A surface that mixes flexible, positively charged side chains with proline and aromatic rings poses an awkward chemical problem. A binder has to cover the nonpolar parts while finding partners for any polar groups it hides from water. Here that surface is a patch of loops and helices on a bacterial tRNA/rRNA methyltransferase SpoU type domain-containing protein, and the binder is a nanobody.

Target sequence: MRKLTFEEIKKLKPSIEEVKRKKRNPVYAMLDNVRSLYNVGSVFRTSDAVLLNKLFLCGITGTPPRKEISKTALGAEDIVPWEQNDSSTSVIKKLKKAGVQIAAVELTDKSVQYDKAKYHFPVCFVFGHEVDGISDEVVNMADICVSVPMLGRANSLNVASCFAVIMYDALRKILK

Starting nanobody: EVQLVESGGGLVQAGGSLRLSCVASGITISDNWMAWYRQPPGNERDWVATIFLDHTSYADSVKGRFTVSRDNAKNTLYLQMNSLEPEDTATYYCWDHDSEIWGQGTLVTVSS

Here is the predicted structure of the unmutated complex.
Amino acid sequence: MRKLTFEEIKKLKPSIEEVKRKKRNPVYAMLDNVRSLYNVGSVFRTSDAVLLNKLFLCGITGTPPRKEISKTALGAEDIVPWEQNDSSTSVIKKLKKAGVQIAAVELTDKSVQYDKAKYHFPVCFVFGHEVDGISDEVVNMADICVSVPMLGRANSLNVASCFAVIMYDALRKILK
Amino acid sequence: EVQLVESGGGLVQAGGSLRLSCVASGITISDNWMAWYRQPPGNERDWVATIFLDHTSYADSVKGRFTVSRDNAKNTLYLQMNSLEPEDTATYYCWDHDSEIWGQGTLVTVSS
């Protein structure tokens, strides 16, 4: 077996205009009070990879343009649809009225392990503050809570790492 | 030019059934993320059902009674409505996510 060269990989990739015309998956994501701009940028890069429909940047979460976001997003912030809103609950209410399932990525007494969760599409995954997680108010608005198993000493994954796990699991469930 | 045209509405007694059709022209709807909405008289437009690939979802108020489906050969979206109730009275609209196009609507009236 042989590694593909950079040029061979580049030939496989759509142009910016081609990717903007692609149909996006029925998956939304919300970053609610995410502190680190580097995490926001990493989330943009993963969102591009899975053709996320839209990224909601809520509360204190920073938005493009920012140098720290650009360092990890690597241009994805110019491709992935996104919007800012100070009120995550306002956005969640609108999404629920439009038939979007709300999945909070949080450990609760009723959380389902992520790989065993069954979603209804379209779905919006909510990710919270790196330290405090998702507020009780937002958790109580969610239709389902899902968690990633933590078998070691750490209580949680970095939010961008958790995001990638959740997004690729969701993509697998769409593609079957 | 992209158009969605709904049909199949009408007057029906409670407990009855109707099948709504939404014929698309100017786009191919195969695998598209599409939805049915309804607007009761004097009220806001409410989500009813969504289809994407083989995935379907329904508002709680219609679950078990309504079925969304698609015939790709006819480029047509359907809403089968069974066990109709007076509360189902509304103008029904089909919607395509990618084009953001709405149909003109078809009126459904359910009498008690």
């Amino acid at each position: 077996m042989r590694k593909l060269t950079f040029e061979e990989i580049k030939k496989l990739k759509p142009s910016i205009e081609e990717v903007k015309r692609k149909k996006r998956n029925p998956v939304y994501a919300m970053l609610d009070n995410v502190r680190s701009l580097y995490n926001v940028g990493s989330v943009f890069r993963t969102s591009d990879a899975v053709l996320l429909n839209k990224l909601f940047l809520c509360g204190i979460t920073g938005t493009p343009p920012r140098k720290e976001i650009s360092k990890t997003a690597l241009g994805a912030e110019d491709i992935v649809p996104w919007e800012q809103n100070d009120s995550s609950t306002s956005v969640i209410k609108k999404l629920k009225k439009a038939g979007v399932q709300i999945a909070a990525v949080e450990l609760t007494d009723k959380s389902v392990q992520y790989d065993k969760a069954k979603y209804h599409f379209p779905v919006c995954f909510v990710f919270g503050h790196e330290v405090d997680g998702i507020s009780d108010e937002v958790v109580n608005m969610a239709d389902i809570c899902v968690s990633v198993p933590m078998l070691g000493r750490a209580n949680s994954l970095n939010v961008a790492s958790c995001f990638a796990v959740i997004m690729y699991d969701a993509l697998r469930k769409i593609l079957k | 030019e992209v158009q969605l045209v709904e049909s199949g509405g009408g007057l029906v007694q409670a407990g009855g059934s109707l099948r709504l059709s939404c014929v698309a022209s100017g786009i191919t709807i195969s695998d598209n993320w599409m939805a049915w909405y309804r607007q009761p008289p004097g009220n806001e437009r409410d989500w009813v059902a969504t289809i994407f690939l083989d995935h379907t979802s329904y508002a709680d108020s219609v679950k078990g009674r309504f079925t969304v489906s698609r015939d790709n050969a006819k480029n047509t979206l359907y809403l089968q409505m069974n066990s109709l109730e007076p509360e189902d009275t509304a103008t029904y609209y089909c919607w395509d996510h990618d084009s953001e196009i709405w149909g003109q609507g078809t009126l459904v009236t359910v009498s008690s």

All structures and binding outcomes here are computed, not measured. Numbering is sequential along each chain, not an antibody scheme. Each variant is built on and compared with the reference, the best design so far.

At the start, the nanobody's CDR1 and CDR3 loops reach the target's K23 and N53, while CDR2 lies against target P26, F121 and P122. Framework E44 forms a salt bridge with target K97, and W47 covers target A98 and G99.

For S57V, the model expects binding to fall sharply. In CDR2, S57 hydrogen-bonds to the backbone of target F121. Valine has no hydroxyl to offer, which may be why the variant cannot be placed reliably on the target.

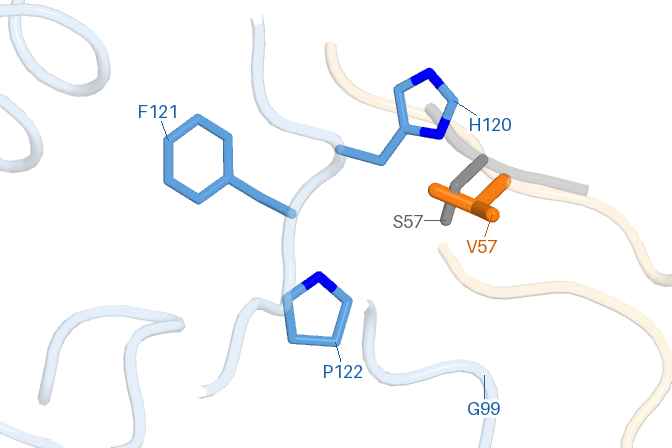
S57V near target H120, F121 and P122, with the old side chain gray, the new one orange and target residues blue. Only one of the repeated predictions is pictured each time, with dashes for its possible hydrogen bonds; the text goes by what most predictions agree on, which may be fewer bonds.

Predicted affinity for S57L is severely compromised. Leucine also lacks a partner group for the target's F121 backbone, and again no dependable binding geometry emerges. A longer hydrocarbon apparently cannot replace that polar link.

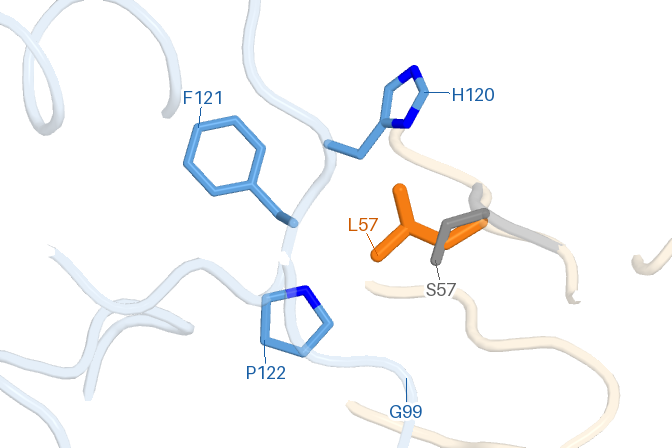
S57L, laid onto the earlier design's pose, near target F121 and P122.

With W33N in place, the binder is predicted to fall far behind the reference. This CDR1 tryptophan spreads across target P26, Y28, N53 and P122. Small, polar asparagine probably cannot cover such a broad patch, and the variant's placement becomes uncertain.

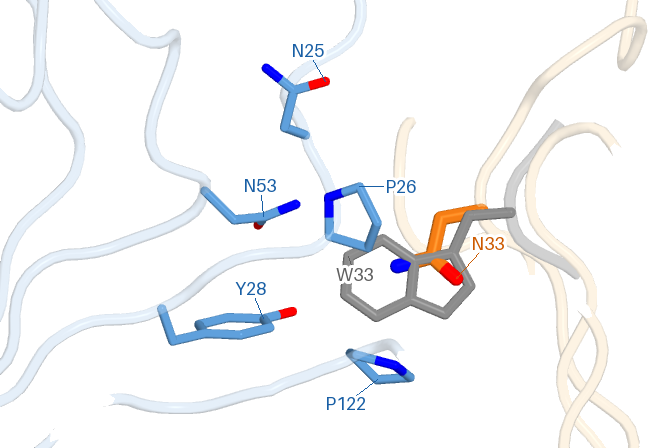
W33N with target P26, Y28, N53 and P122.

The predicted effect of H97Q is unfavorable. In CDR3, H97 hydrogen-bonds to target N53, whereas glutamine only grazes target R24 and N53. The binder's W33 also loses contact with N53, suggesting that the histidine ring helps organize this corner.

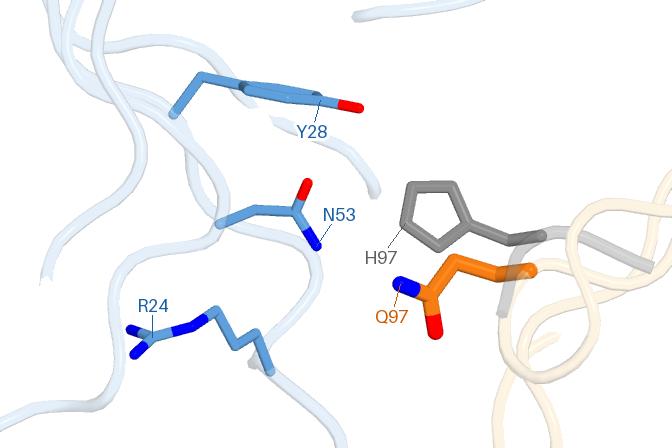
H97Q with target R24, Y28 and N53.

If F52K is introduced, binding is expected to weaken greatly. The CDR2 phenylalanine rests on target P26, a natural pairing of aromatic and proline rings. Lysine removes the ring and brings positive charge to a basic region, either of which could explain why no convincing complex forms.

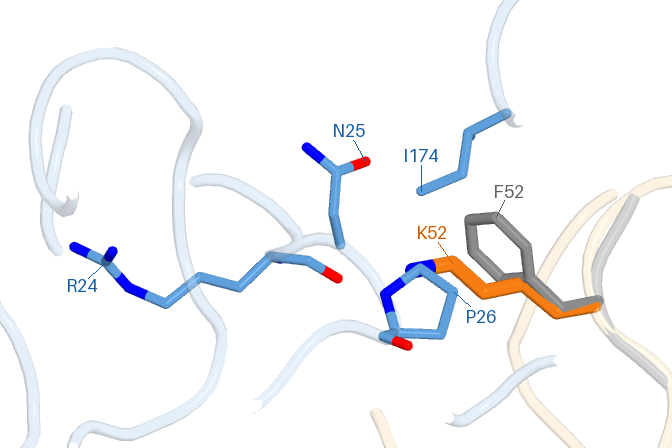
F52K, laid onto the earlier design's pose, near target P26 and I174.

For D54K with D98H, the model expects binding to rise. In CDR2, D54 has no persistent contact, while the new lysine lies along target K176 and hydrogen-bonds to its backbone. In CDR3, histidine leans on target K23 as the aspartate did. The added link may help, though the substitutions cannot be credited separately. Both enter the reference.

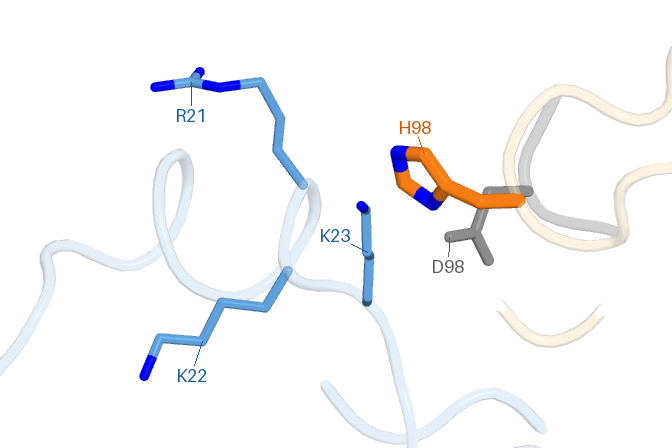
D98H with target R21, K22 and K23.

Predicted affinity for T50L drops steeply. The CDR2 threonine sits against target P122, and with leucine the model finds no trustworthy arrangement. Leucine's shape or lack of polarity may be a poor fit here.

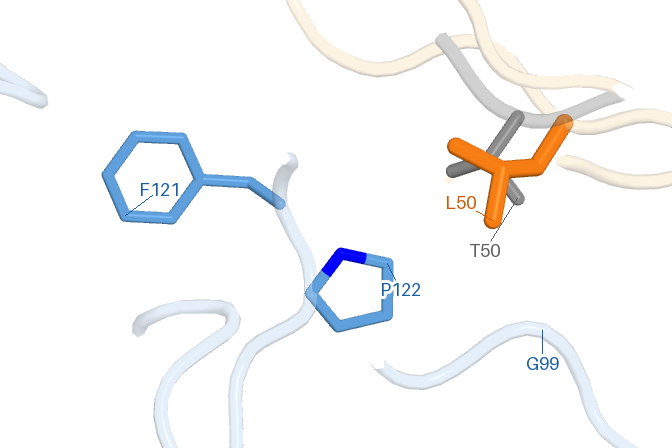
T50L with target G99, F121 and P122.

Carrying S57T and H97R, the binder is predicted to underperform the reference. T57 leans on target H120 and, despite its hydroxyl, lacks serine's bond to the F121 backbone. R97 keeps the hydrogen bond to target N53 but brings its positive charge near the target's own K54. The binder's H55 also loses a hydrogen bond to the target's I174 backbone. Either substitution could be responsible.

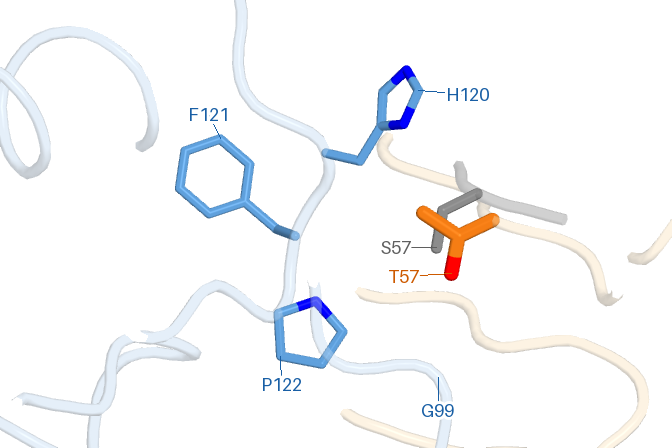
S57T with target H120, F121 and P122.

The modelled effect of F52R with L53I is strongly unfavorable. In the reference, F52 contacts target P26 and I174, and its CDR2 neighbor L53 also meets I174. The variant has no reliable placement. A cation at position 52 echoes F52K, but the altered branching at 53 may contribute.

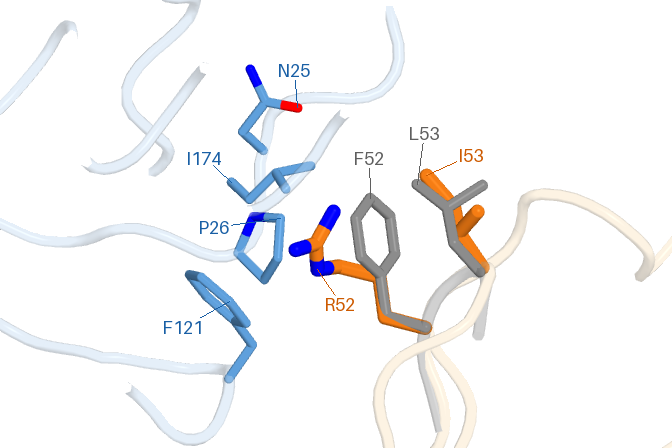
F52R and L53I, laid onto the earlier design's pose, near target P26 and I174.

If T28D is introduced, binding is expected to stay about the same. At this CDR1 position, threonine and aspartate both merely brush target K23. Opposite charge seems to offer little without a close approach, and the reference keeps T28.

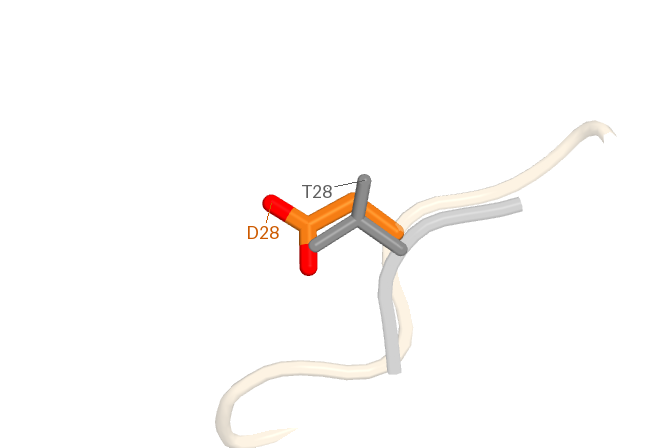
T28D, with no target residue close enough to be drawn.

For N32S, the model expects stronger binding. Serine preserves asparagine's hydrogen bond to target K23, and its CDR1 neighbor D31 gains a salt bridge to that lysine. The shorter side chain may make room for the charges to meet. S32 joins the reference.

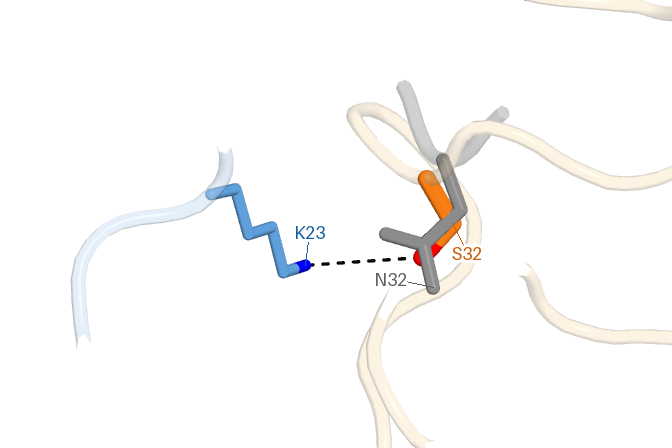
N32S with target K23.

Predicted affinity for T50H is improved. Histidine retains the contact with target P122, extends onto G99 and hydrogen-bonds to the A98 backbone. These gains seem to outweigh the loss of binder W33's contact with target N25 and binder H55's bond to the target's K173 backbone. Compared with leucine, this suggests that a larger residue works when it is flat and can satisfy a backbone group. H50 is carried forward.

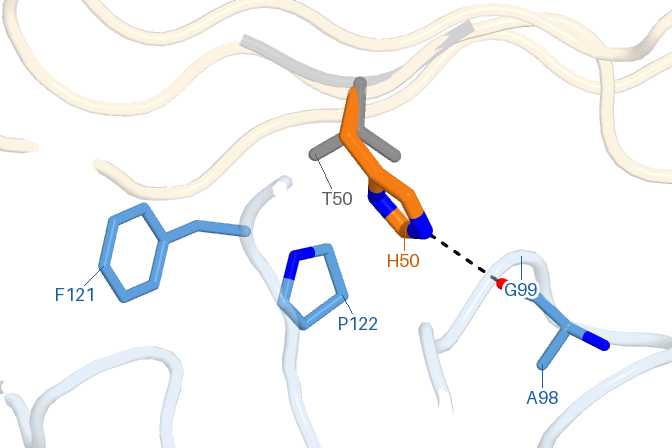
T50H with target A98, G99 and P122.

With T28S and S57D, the binder is predicted to trail the reference. Position 28 now hydrogen-bonds to target K23 through its own backbone, and serine preserves this. D57 touches and hydrogen-bonds to target H120, giving up the F121 backbone. That exchange is the likelier cost, although it is not isolated.

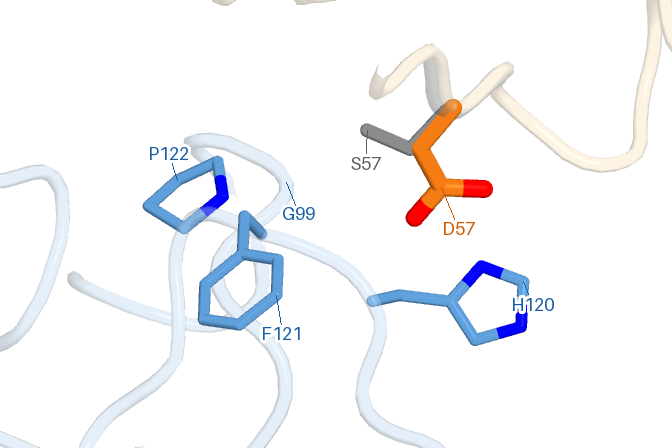
S57D with target H120, F121 and P122.

The computed effect of H98S is unfavorable. In the current reference, H98 lies against target K23 and hydrogen-bonds to the R21 backbone. Serine, probably too short, loses that bond and only skims K23. New contacts from binder D31 to target K23 and binder H97 to target N53 do not make up the difference.

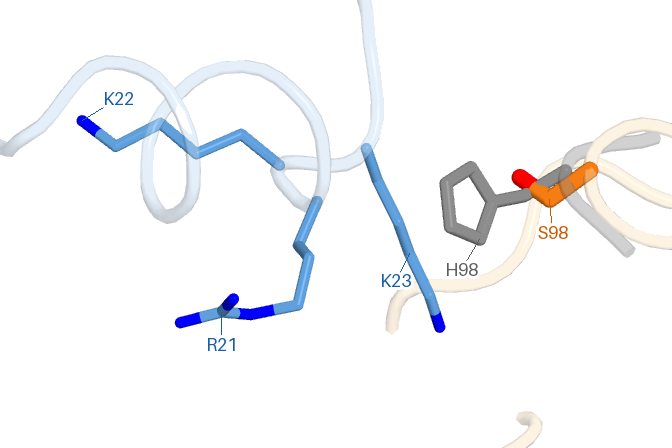
H98S with target R21, K22 and K23.

If H55I is introduced, binding is expected to weaken markedly. In CDR2, H55 nestles against target F121 and I174 and hydrogen-bonds to the I174 backbone. Isoleucine keeps only the F121 contact. Although binder D31 settles closer against target K23, losing the hold on I174 appears costly.

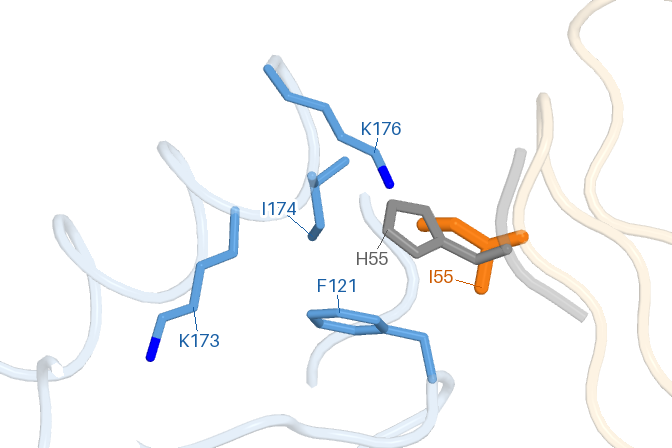
H55I with target F121, K173 and I174.

For D31Y, the model expects binding to fall. Aspartate forms a salt bridge with target K23, which the neutral tyrosine scarcely reaches. Negative charge seems valuable here because it actually meets its partner.

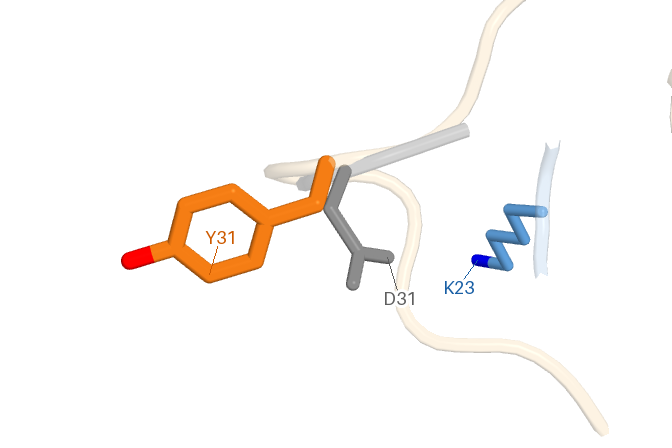
D31Y with target K23.

Predicted affinity for H55M with H97T is badly compromised. Methionine keeps the contacts with target F121 and I174 but loses the backbone hydrogen bond. Position 97 by now only grazes target Y28 and N53, with either histidine or threonine. The missing bond is thus the likelier cause, though T97 cannot be excluded.

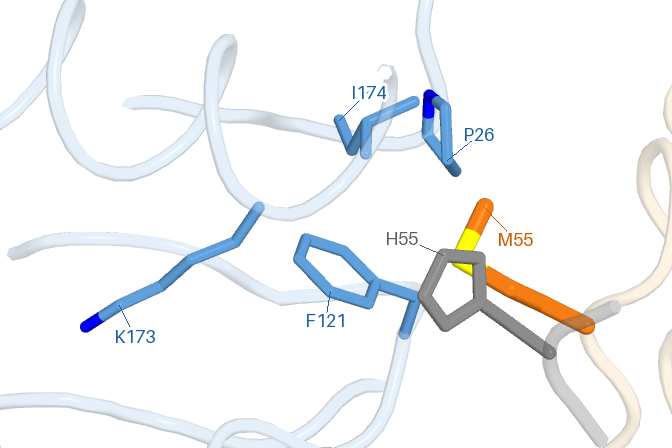
H55M with target F121, K173 and I174.

With W33F and H55Y, the binder is predicted to do far worse than the reference. The smaller F33 still covers target P26 and P122 but loses Y28. Y55 keeps target F121, lets go of I174 and hydrogen-bonds to the K173 backbone instead. Binder D31 gains contact with target K23. Both replacements are aromatic, yet each gives up part of the interface, and their costs cannot be separated.

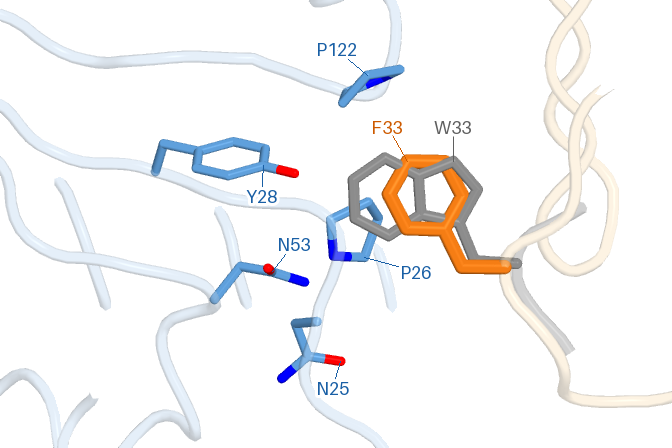
W33F with target P26, Y28 and P122.

The best design overall combines D54K, D98H, N32S and T50H. It is predicted to bind far better than the starting nanobody, with a confidently modelled interface.

Final nanobody: EVQLVESGGGLVQAGGSLRLSCVASGITISDSWMAWYRQPPGNERDWVAHIFLKHTSYADSVKGRFTVSRDNAKNTLYLQMNSLEPEDTATYYCWDHHSEIWGQGTLVTVSS

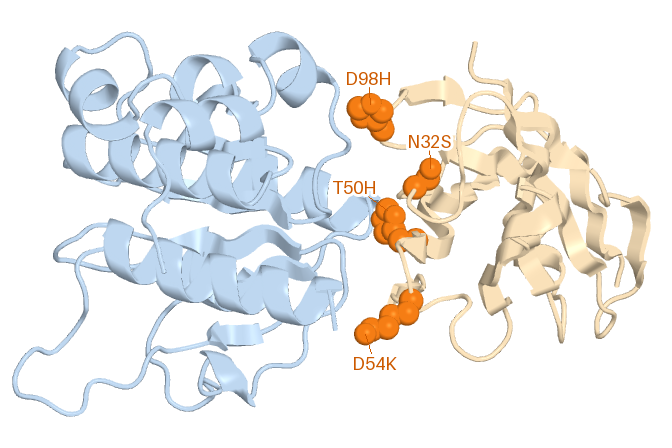
The final complex, with the target pale blue, the binder pale orange and side chains that differ from the start as orange spheres.

For this target, the predictions favor an aromatic center surrounded by side chains that reach exposed backbone. Binder W33 covers target P26, Y28 and P122, and F52 covers P26 and I174. Around them, S57 hydrogen-bonds to the backbone of target F121, and histidines at 50, 55 and 98 to those of A98, I174 and R21. Binder K54 reaches the K176 backbone, although its benefit is never tested alone.

Target K23 appears best served by an acid at binder position 31 beside a small polar residue at 32, while position 28 tolerates aspartate. Histidine remains preferred at 97, and framework E44 and W47 keep their contacts without being tested. The predictions argue against shrinking W33 or H98, placing a cation at 52, and using purely nonpolar side chains at 50, 55 or 57. Polarity alone does not seem sufficient either: a side chain needs the length and shape to meet its particular partner.